The target is a GIY-YIG domain-containing protein.

Target sequence: MSEQTSIWFLYVIRTAKQSLYTGITTDVQRRLRQHQNNKGAKHLKGHQDLKVVYQVKVGGRSLALKLEYRIKHLSKKDKEALIIQSPDLNNLLKLLDK

Starting binder: EIFYFEVENDFELISFLPSENLPYYVNKLIDRGEVDAADILEFLFEIYEEMKKKGKKESKKLKKNIKILYKKYSKGDLSKEVSKIFKEYMKQ

Structure prediction before any mutation:
């Protein structure tokens, strides 16, 4: 029986201009380096002071994608509140569950 | 199944899984910085394993596509885990 061996993280990056970028990856630091080295997402190109302001271990990619979608569609205010609360996975699911 | 557009790049990628164009499309995503090469290869391996487990014939075309992509990106950002999986499952 094949096992899923990849562990996916959800992360949020803040730019120097205070915009927020939400993504998923198997390695947050590798992905951050790509963004900082102009090899990342178009939205983040040209920004040098990128900071990961939230990350959470999710596990499977399907759940990570669903969470990424939900978080991308939050208002700026609600994303900022999420970052301050800094929930683990279980609390994140409760926060987004309606 | 491809009913929900949850992440634009992943949905388009899923649409191309059995296509001969998958390697070209994935290469464009990586070059644009929209996905990490190691991440997308791990994703494709996971899909391949699920398709193979379910007996889906499309898994053979996906395996071929993954092999092409692995050859292009094997000297870089691939994790040891991805390389190990490829060597075990793609040699055959």

All structures and effects on binding here are a prediction model's presumably reasonable guesses, not measurements.

The first step swapped D to Y at position 36, a binder loop residue that made a salt bridge to target R30 and lay against target Q34, hydrogen-bonding to it. The variant scored far below the starting design and could not be placed reliably on the target. Losing the charge that paired with R30 was the likely cause.

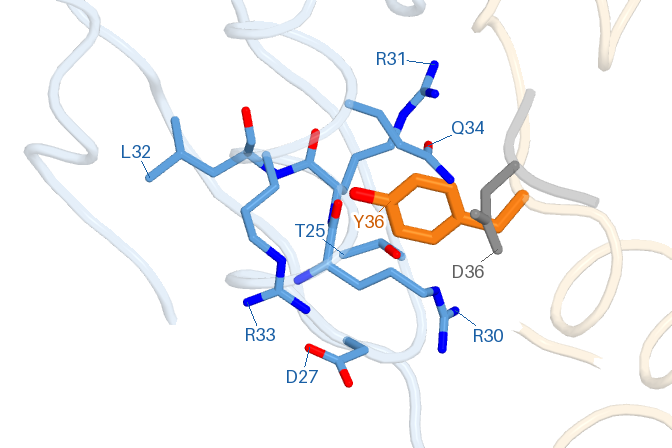
D to Y at position 36, with the old side chain gray, the new one orange and target residues, including R30, R31 and Q34, blue. These views use one predicted model apiece and draw its polar contacts as dashes; the discussion ignores those that don't recur across predictions.

Next came D to L at position 39 and K to F at position 53, both in helix 3. Binder K53 had no regular partner, but D39 nestled against target W8, T25 and T26, hydrogen-bonded to both threonines and paired with R30. The combination was predicted to be very harmful, leaving no trustworthy complex. Leucine can make none of those polar bonds, so position 39 was the stronger suspect.

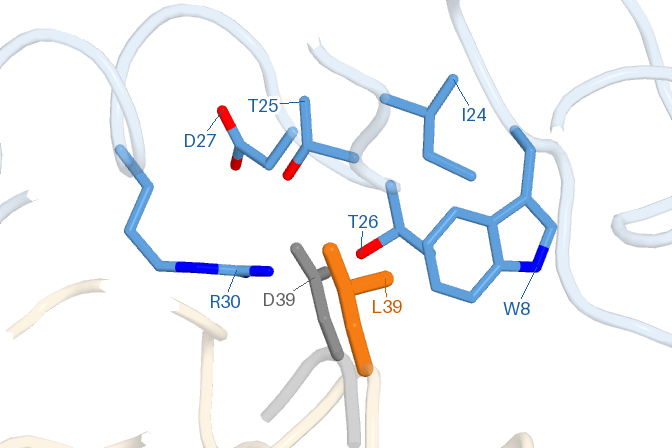
D to L at position 39, among target W8, T25, T26 and R30.

In helix 5, Y to R at position 89 replaced a tyrosine with no lasting hold on the target. This was predicted to be helpful and became the running best. The arginine lay against target Q4 and hydrogen-bonded to its backbone and to S6. Its long side chain, tipped with hydrogen-bond donors, probably suited this exposed polar loop.

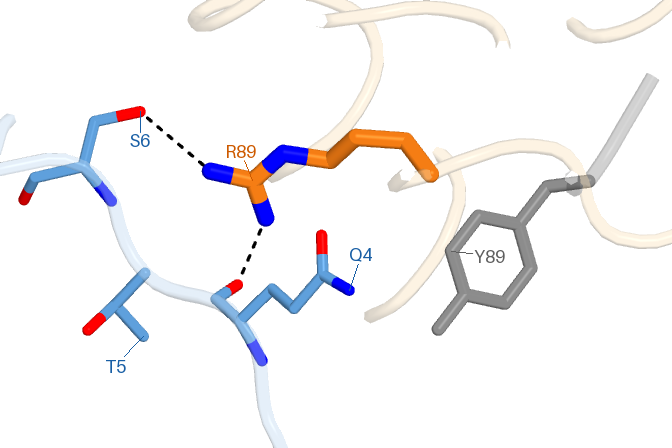
Y to R at position 89, beside target Q4, T5 and S6.

The following step combined Y to W at position 4, D to H at position 36, D to L at position 77 and E to L at position 81. Binder Y4 had no steady contact, D36 held target R30 and Q34, loop residue D77 paired with target K39, and E81 in helix 5 grazed R30. The result scored far below the running best, with no dependable docking. Removing acids that faced basic residues plausibly explained it, though no single swap could be blamed.

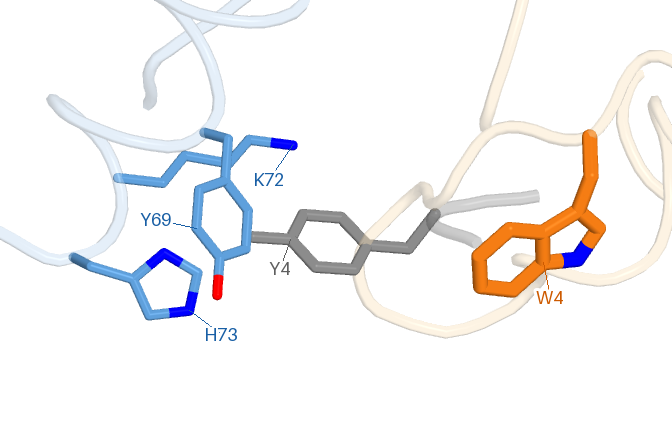
Y to W at position 4, near target Y69, K72 and H73.

R to K at position 32, in helix 2, was tried with E to I at position 42, in helix 3. The arginine had skimmed target G40, A41 and K42, while the glutamate rested on target S6 and T26 and hydrogen-bonded to S6. Together the swaps were predicted to be severely harmful. The binder's placement became uncertain, perhaps because a branched hydrocarbon was a poor neighbour for those hydroxyl groups.

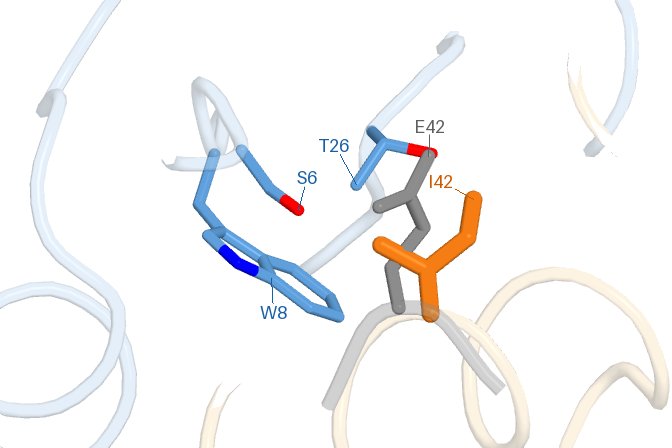
E to I at position 42, facing target S6, W8 and T26.

Another step made Y to K at position 4, D to Y at position 36, D to A at position 39 and E to Q at position 42. Binder Y4 was unengaged, whereas both aspartates paired with target R30 and the glutamate bonded to target S6. This design scored far below the running best. No convincing complex emerged, presumably because the acidic cluster had been neutralized.

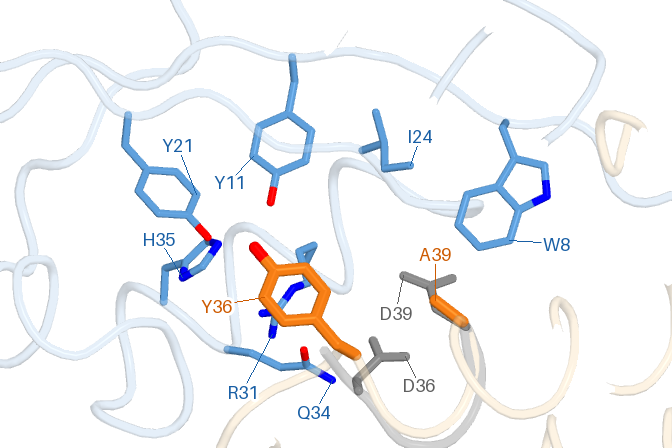
D to A at position 39 and D to Y at position 36, with target W8, I24, R31 and Q34.

F to S at position 43 removed a helix 3 ring that leaned on target W8 and R61. The swap was predicted to be harmless but no improvement, so phenylalanine stayed. Serine still touched R61, and the binder shifted: its E46 traded hydrogen bonds with target S6 for bonding to W8, and its E50 lost a salt bridge to R61. The ring seemed dispensable, with gains offsetting losses.

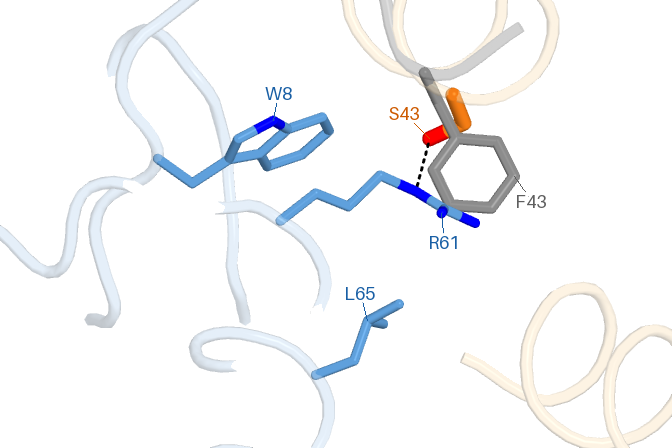
F to S at position 43, beside target W8, R61 and L65.

Then V to G at position 7 was paired with E to D at position 46. The loop valine had brushed target L65 and E68, and the helix 3 glutamate had hydrogen-bonded to target S6 and paired with R61. The variant scored far above the running best and replaced it. Binder G7 made no steady contact, while D46 gave up R61 and settled against target T5 and S6, keeping the hydrogen bonds. Binder A38 and E81 also closed onto target R30. The shorter acid may have let the helix sit more snugly, although the glycine could have contributed.

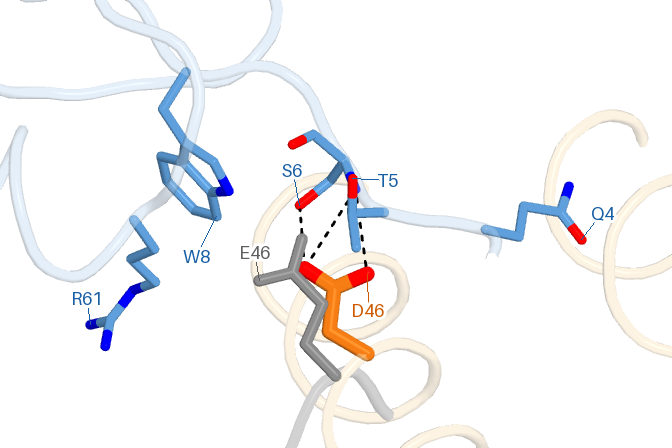
E to D at position 46, with target T5, S6, W8 and R61.

D to V at position 36 revisited the aspartate that paired with target R30 and rested on Q34. It was predicted to be strongly harmful, and the binder found no reliable position. Since a compact valine fared like a bulky tyrosine, the missing carboxylate looked more important than size.

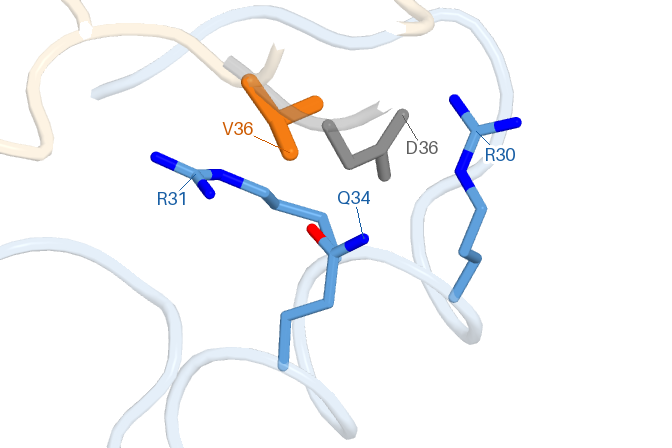
D to V at position 36, facing target R30, R31 and Q34.

A broader step joined E to T at position 42, F to L at position 43, D to E at position 46 and R to E at position 89. On the target, the old residues had touched S6 and T26; R61; T5 and S6; and Q4, respectively. The set scored below the running best. In a shifted complex, binder T42 and L43 met target W8 and E46 regained target R61, but E89 let go of target Q4. Undoing earlier gains at positions 46 and 89 probably outweighed the new packing.

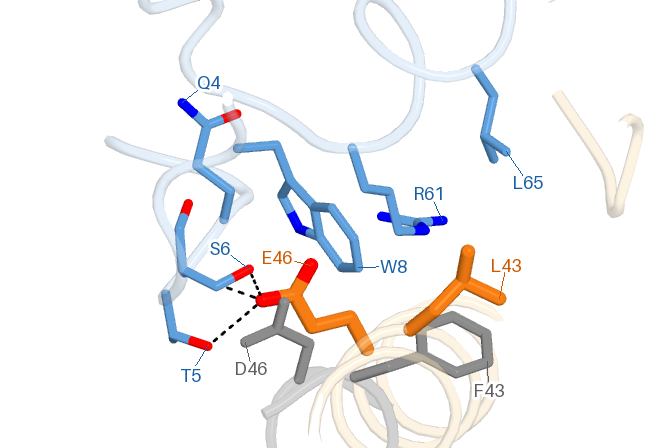
D to E at position 46 and F to L at position 43, with target S6, W8, R61 and L65.

E to Q at position 1, the binder's unengaged tip, accompanied D to E at position 46, where aspartate sat against target T5 and S6. This pair was predicted to be harmful. The glutamate kept the hydrogen bonds to S6 but lost the close packing, and the binder moved, separating its D10 from target R61. That supported a preference for the shorter acid without isolating it.

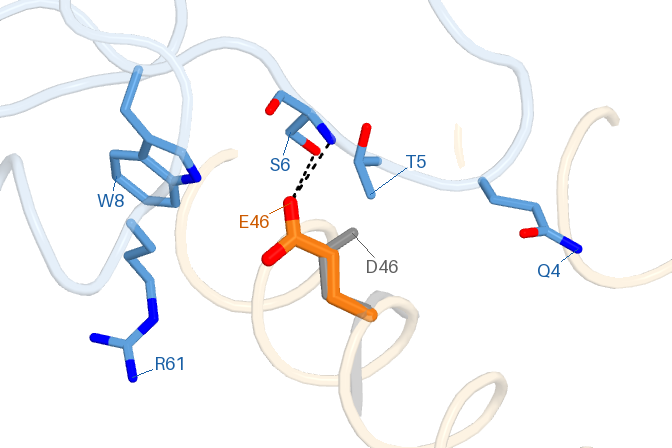
D to E at position 46, beside target Q4, T5 and S6.

The next swaps were D to E at position 10, K to H at position 53, D to N at position 77 and E to Q at position 88. Binder D10, K53 and D77 formed salt bridges with target R61, E3 and K39, respectively, and binder E88 just reached target Q4. The design scored below the running best. In helix 1, the new E10 kept R61 and hydrogen-bonded to target S62, but the bridges to E3 and K39 vanished, likely the greater cost.

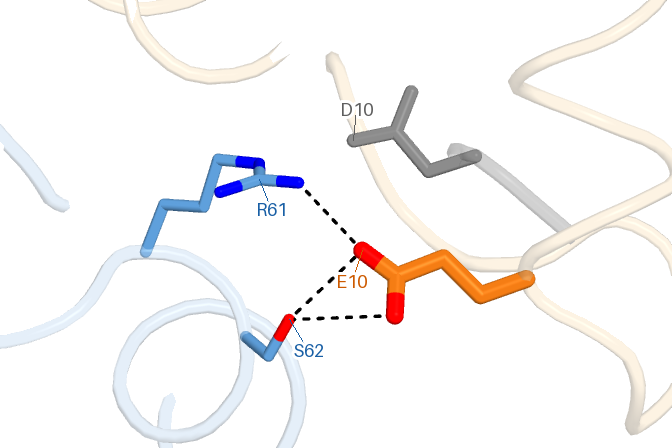
D to E at position 10, near target R61 and S62.

Near the binder's N-terminus, one step made E to Q at position 1, I to L at position 2, Y to K at position 4 and E to A at position 12. None of the old residues consistently met the target. The group was predicted to be helpful and was carried forward. Of the new residues, only Q1 reached the target, lightly, at E68 and K72. Meanwhile binder I47 and E50 took over from D10 at target R61, so the benefit may have been indirect.

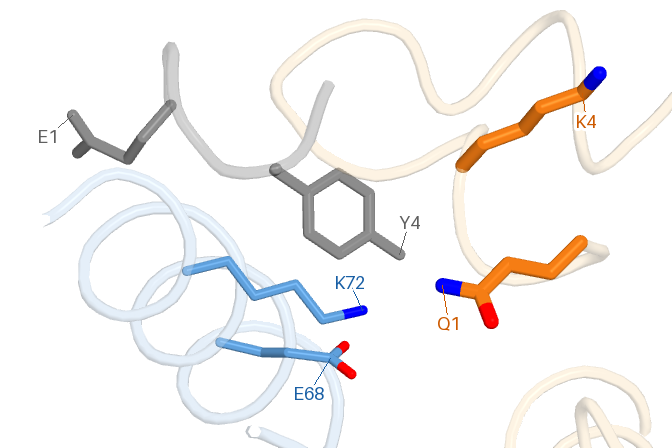
E to Q at position 1 and Y to K at position 4, with target E68 and K72.

Back in helix 3, D to L at position 39 came with E to S at position 42. The aspartate had bonded to target T25, T26 and R30, and the glutamate had lain along target S6 and T26. The variant scored far below the running best and lacked a credible docking, again suggesting that leucine could not serve this polar site, though serine may have shared the blame.

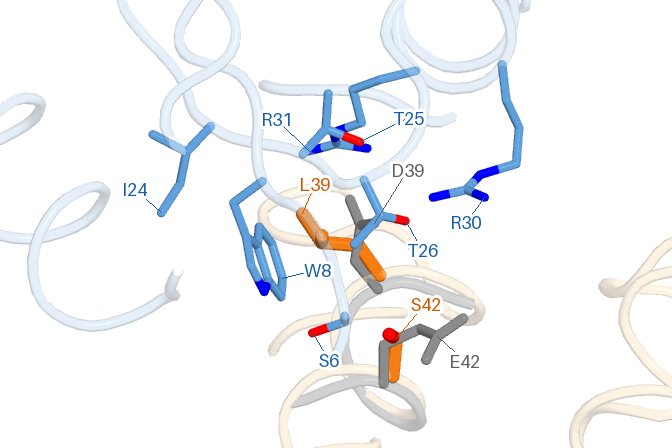
D to L at position 39 and E to S at position 42, among target S6, T25, T26 and R30.

N to S at position 9 altered a loop residue with no persistent partner. It scored about level with the running best and was not kept. Serine grazed target L65 while some packing on target R30 and Q34 slipped away, apparently a minor exchange.

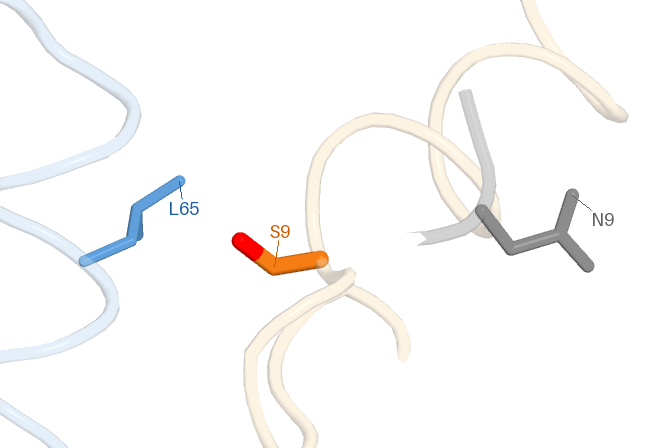
N to S at position 9, near target L65.

E to S at position 20, in a loop, and I to V at position 85, in helix 5, also changed residues without steady target contacts. They were predicted to be very harmful. Neither new residue engaged the target, although binder I47 and E50 lost hold of target R61. The contacts did not readily explain so large a drop; the binder's own fold may have been disturbed.

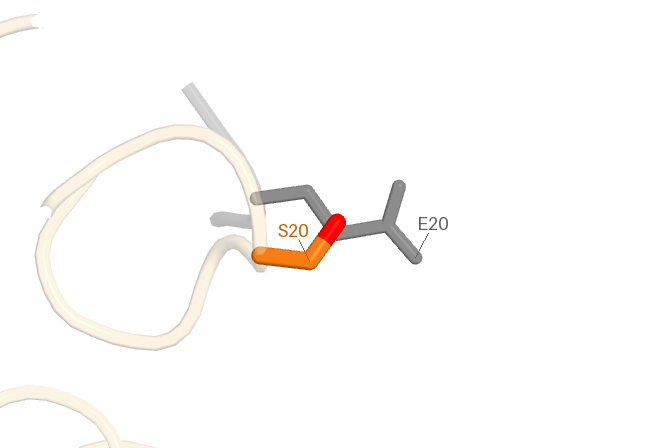
E to S at position 20, with no target residue close enough to draw.

D to A at position 39, on its own, trimmed the side chain that touched target W8 and bonded to T25, T26 and R30. It scored far below the running best, with no clear placement. Alanine adds no bulk, which pointed to the lost carboxylate rather than a clash.

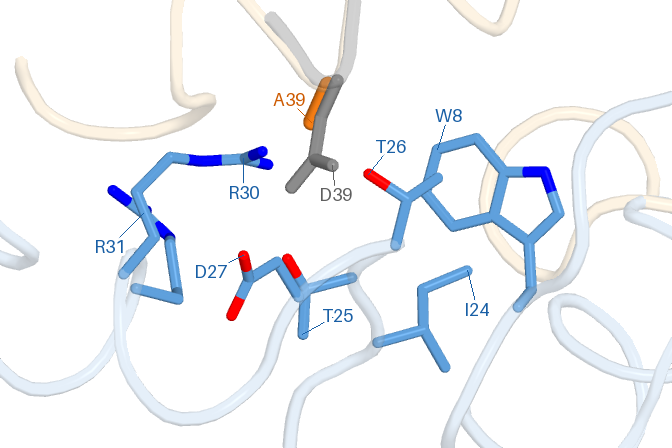
D to A at position 39, facing target W8, T25, T26 and R30.

D to S at position 36 was combined with F to L at position 43, replacing the partner of target R30 and Q34 and the ring against target W8 and R61. The step was predicted to be highly harmful and gave no dependable complex. Because position 43 had tolerated losing its ring, the likelier cause was that a neutral hydroxyl could not replace the charge at position 36.

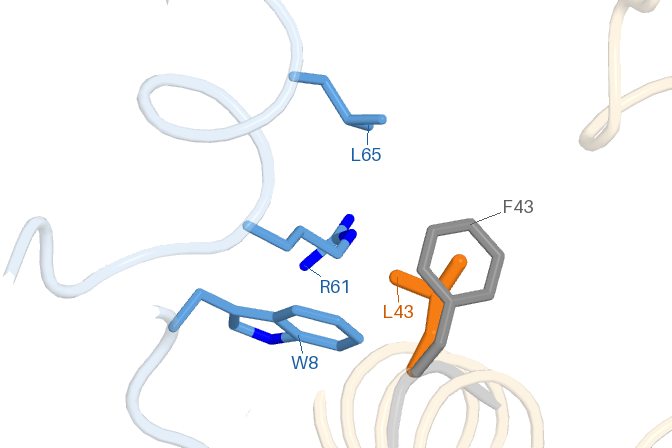
F to L at position 43, beside target W8, R61 and L65.

The best design overall carried Q1, L2, K4, G7, A12, D46 and R89. It scored far above the start, and its interface was predicted with confidence.

Final binder: QLFKFEGENDFALISFLPSENLPYYVNKLIDRGEVDAADILEFLFDIYEEMKKKGKKESKKLKKNIKILYKKYSKGDLSKEVSKIFKERMKQ

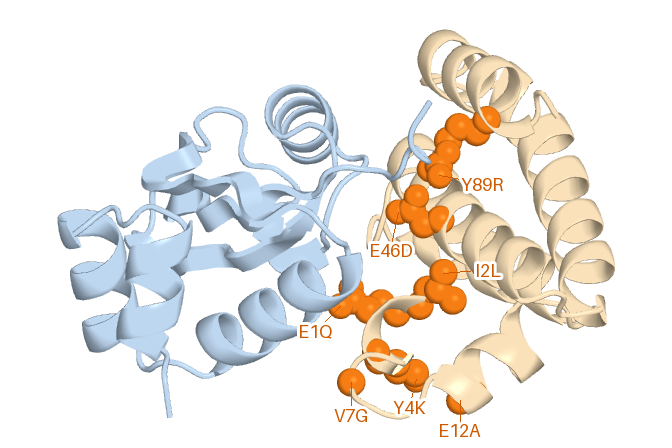
The whole final complex, with the target pale blue, the binder pale orange and side chains that differ from the start as orange spheres.

Above all, the predictions favored aspartates at binder positions 36 and 39, both pairing with target R30, with D39 also hydrogen-bonding to target T25 and T26. Every variant lacking either lost its reliable docking. Along the target's N-terminal loop, they favored a long hydrogen-bond donor, arginine, at position 89 and, judging from combined swaps, a short acid at 46 and glutamate at 42. Complementary charges at the rim, binder K53 against target E3 and binder D77 against target K39, also appeared worth keeping, whereas position 43 did not need an aromatic ring. The predictions argued against putting neutral or hydrophobic side chains in place of the central acids, and against assuming that residues outside the interface could be changed freely.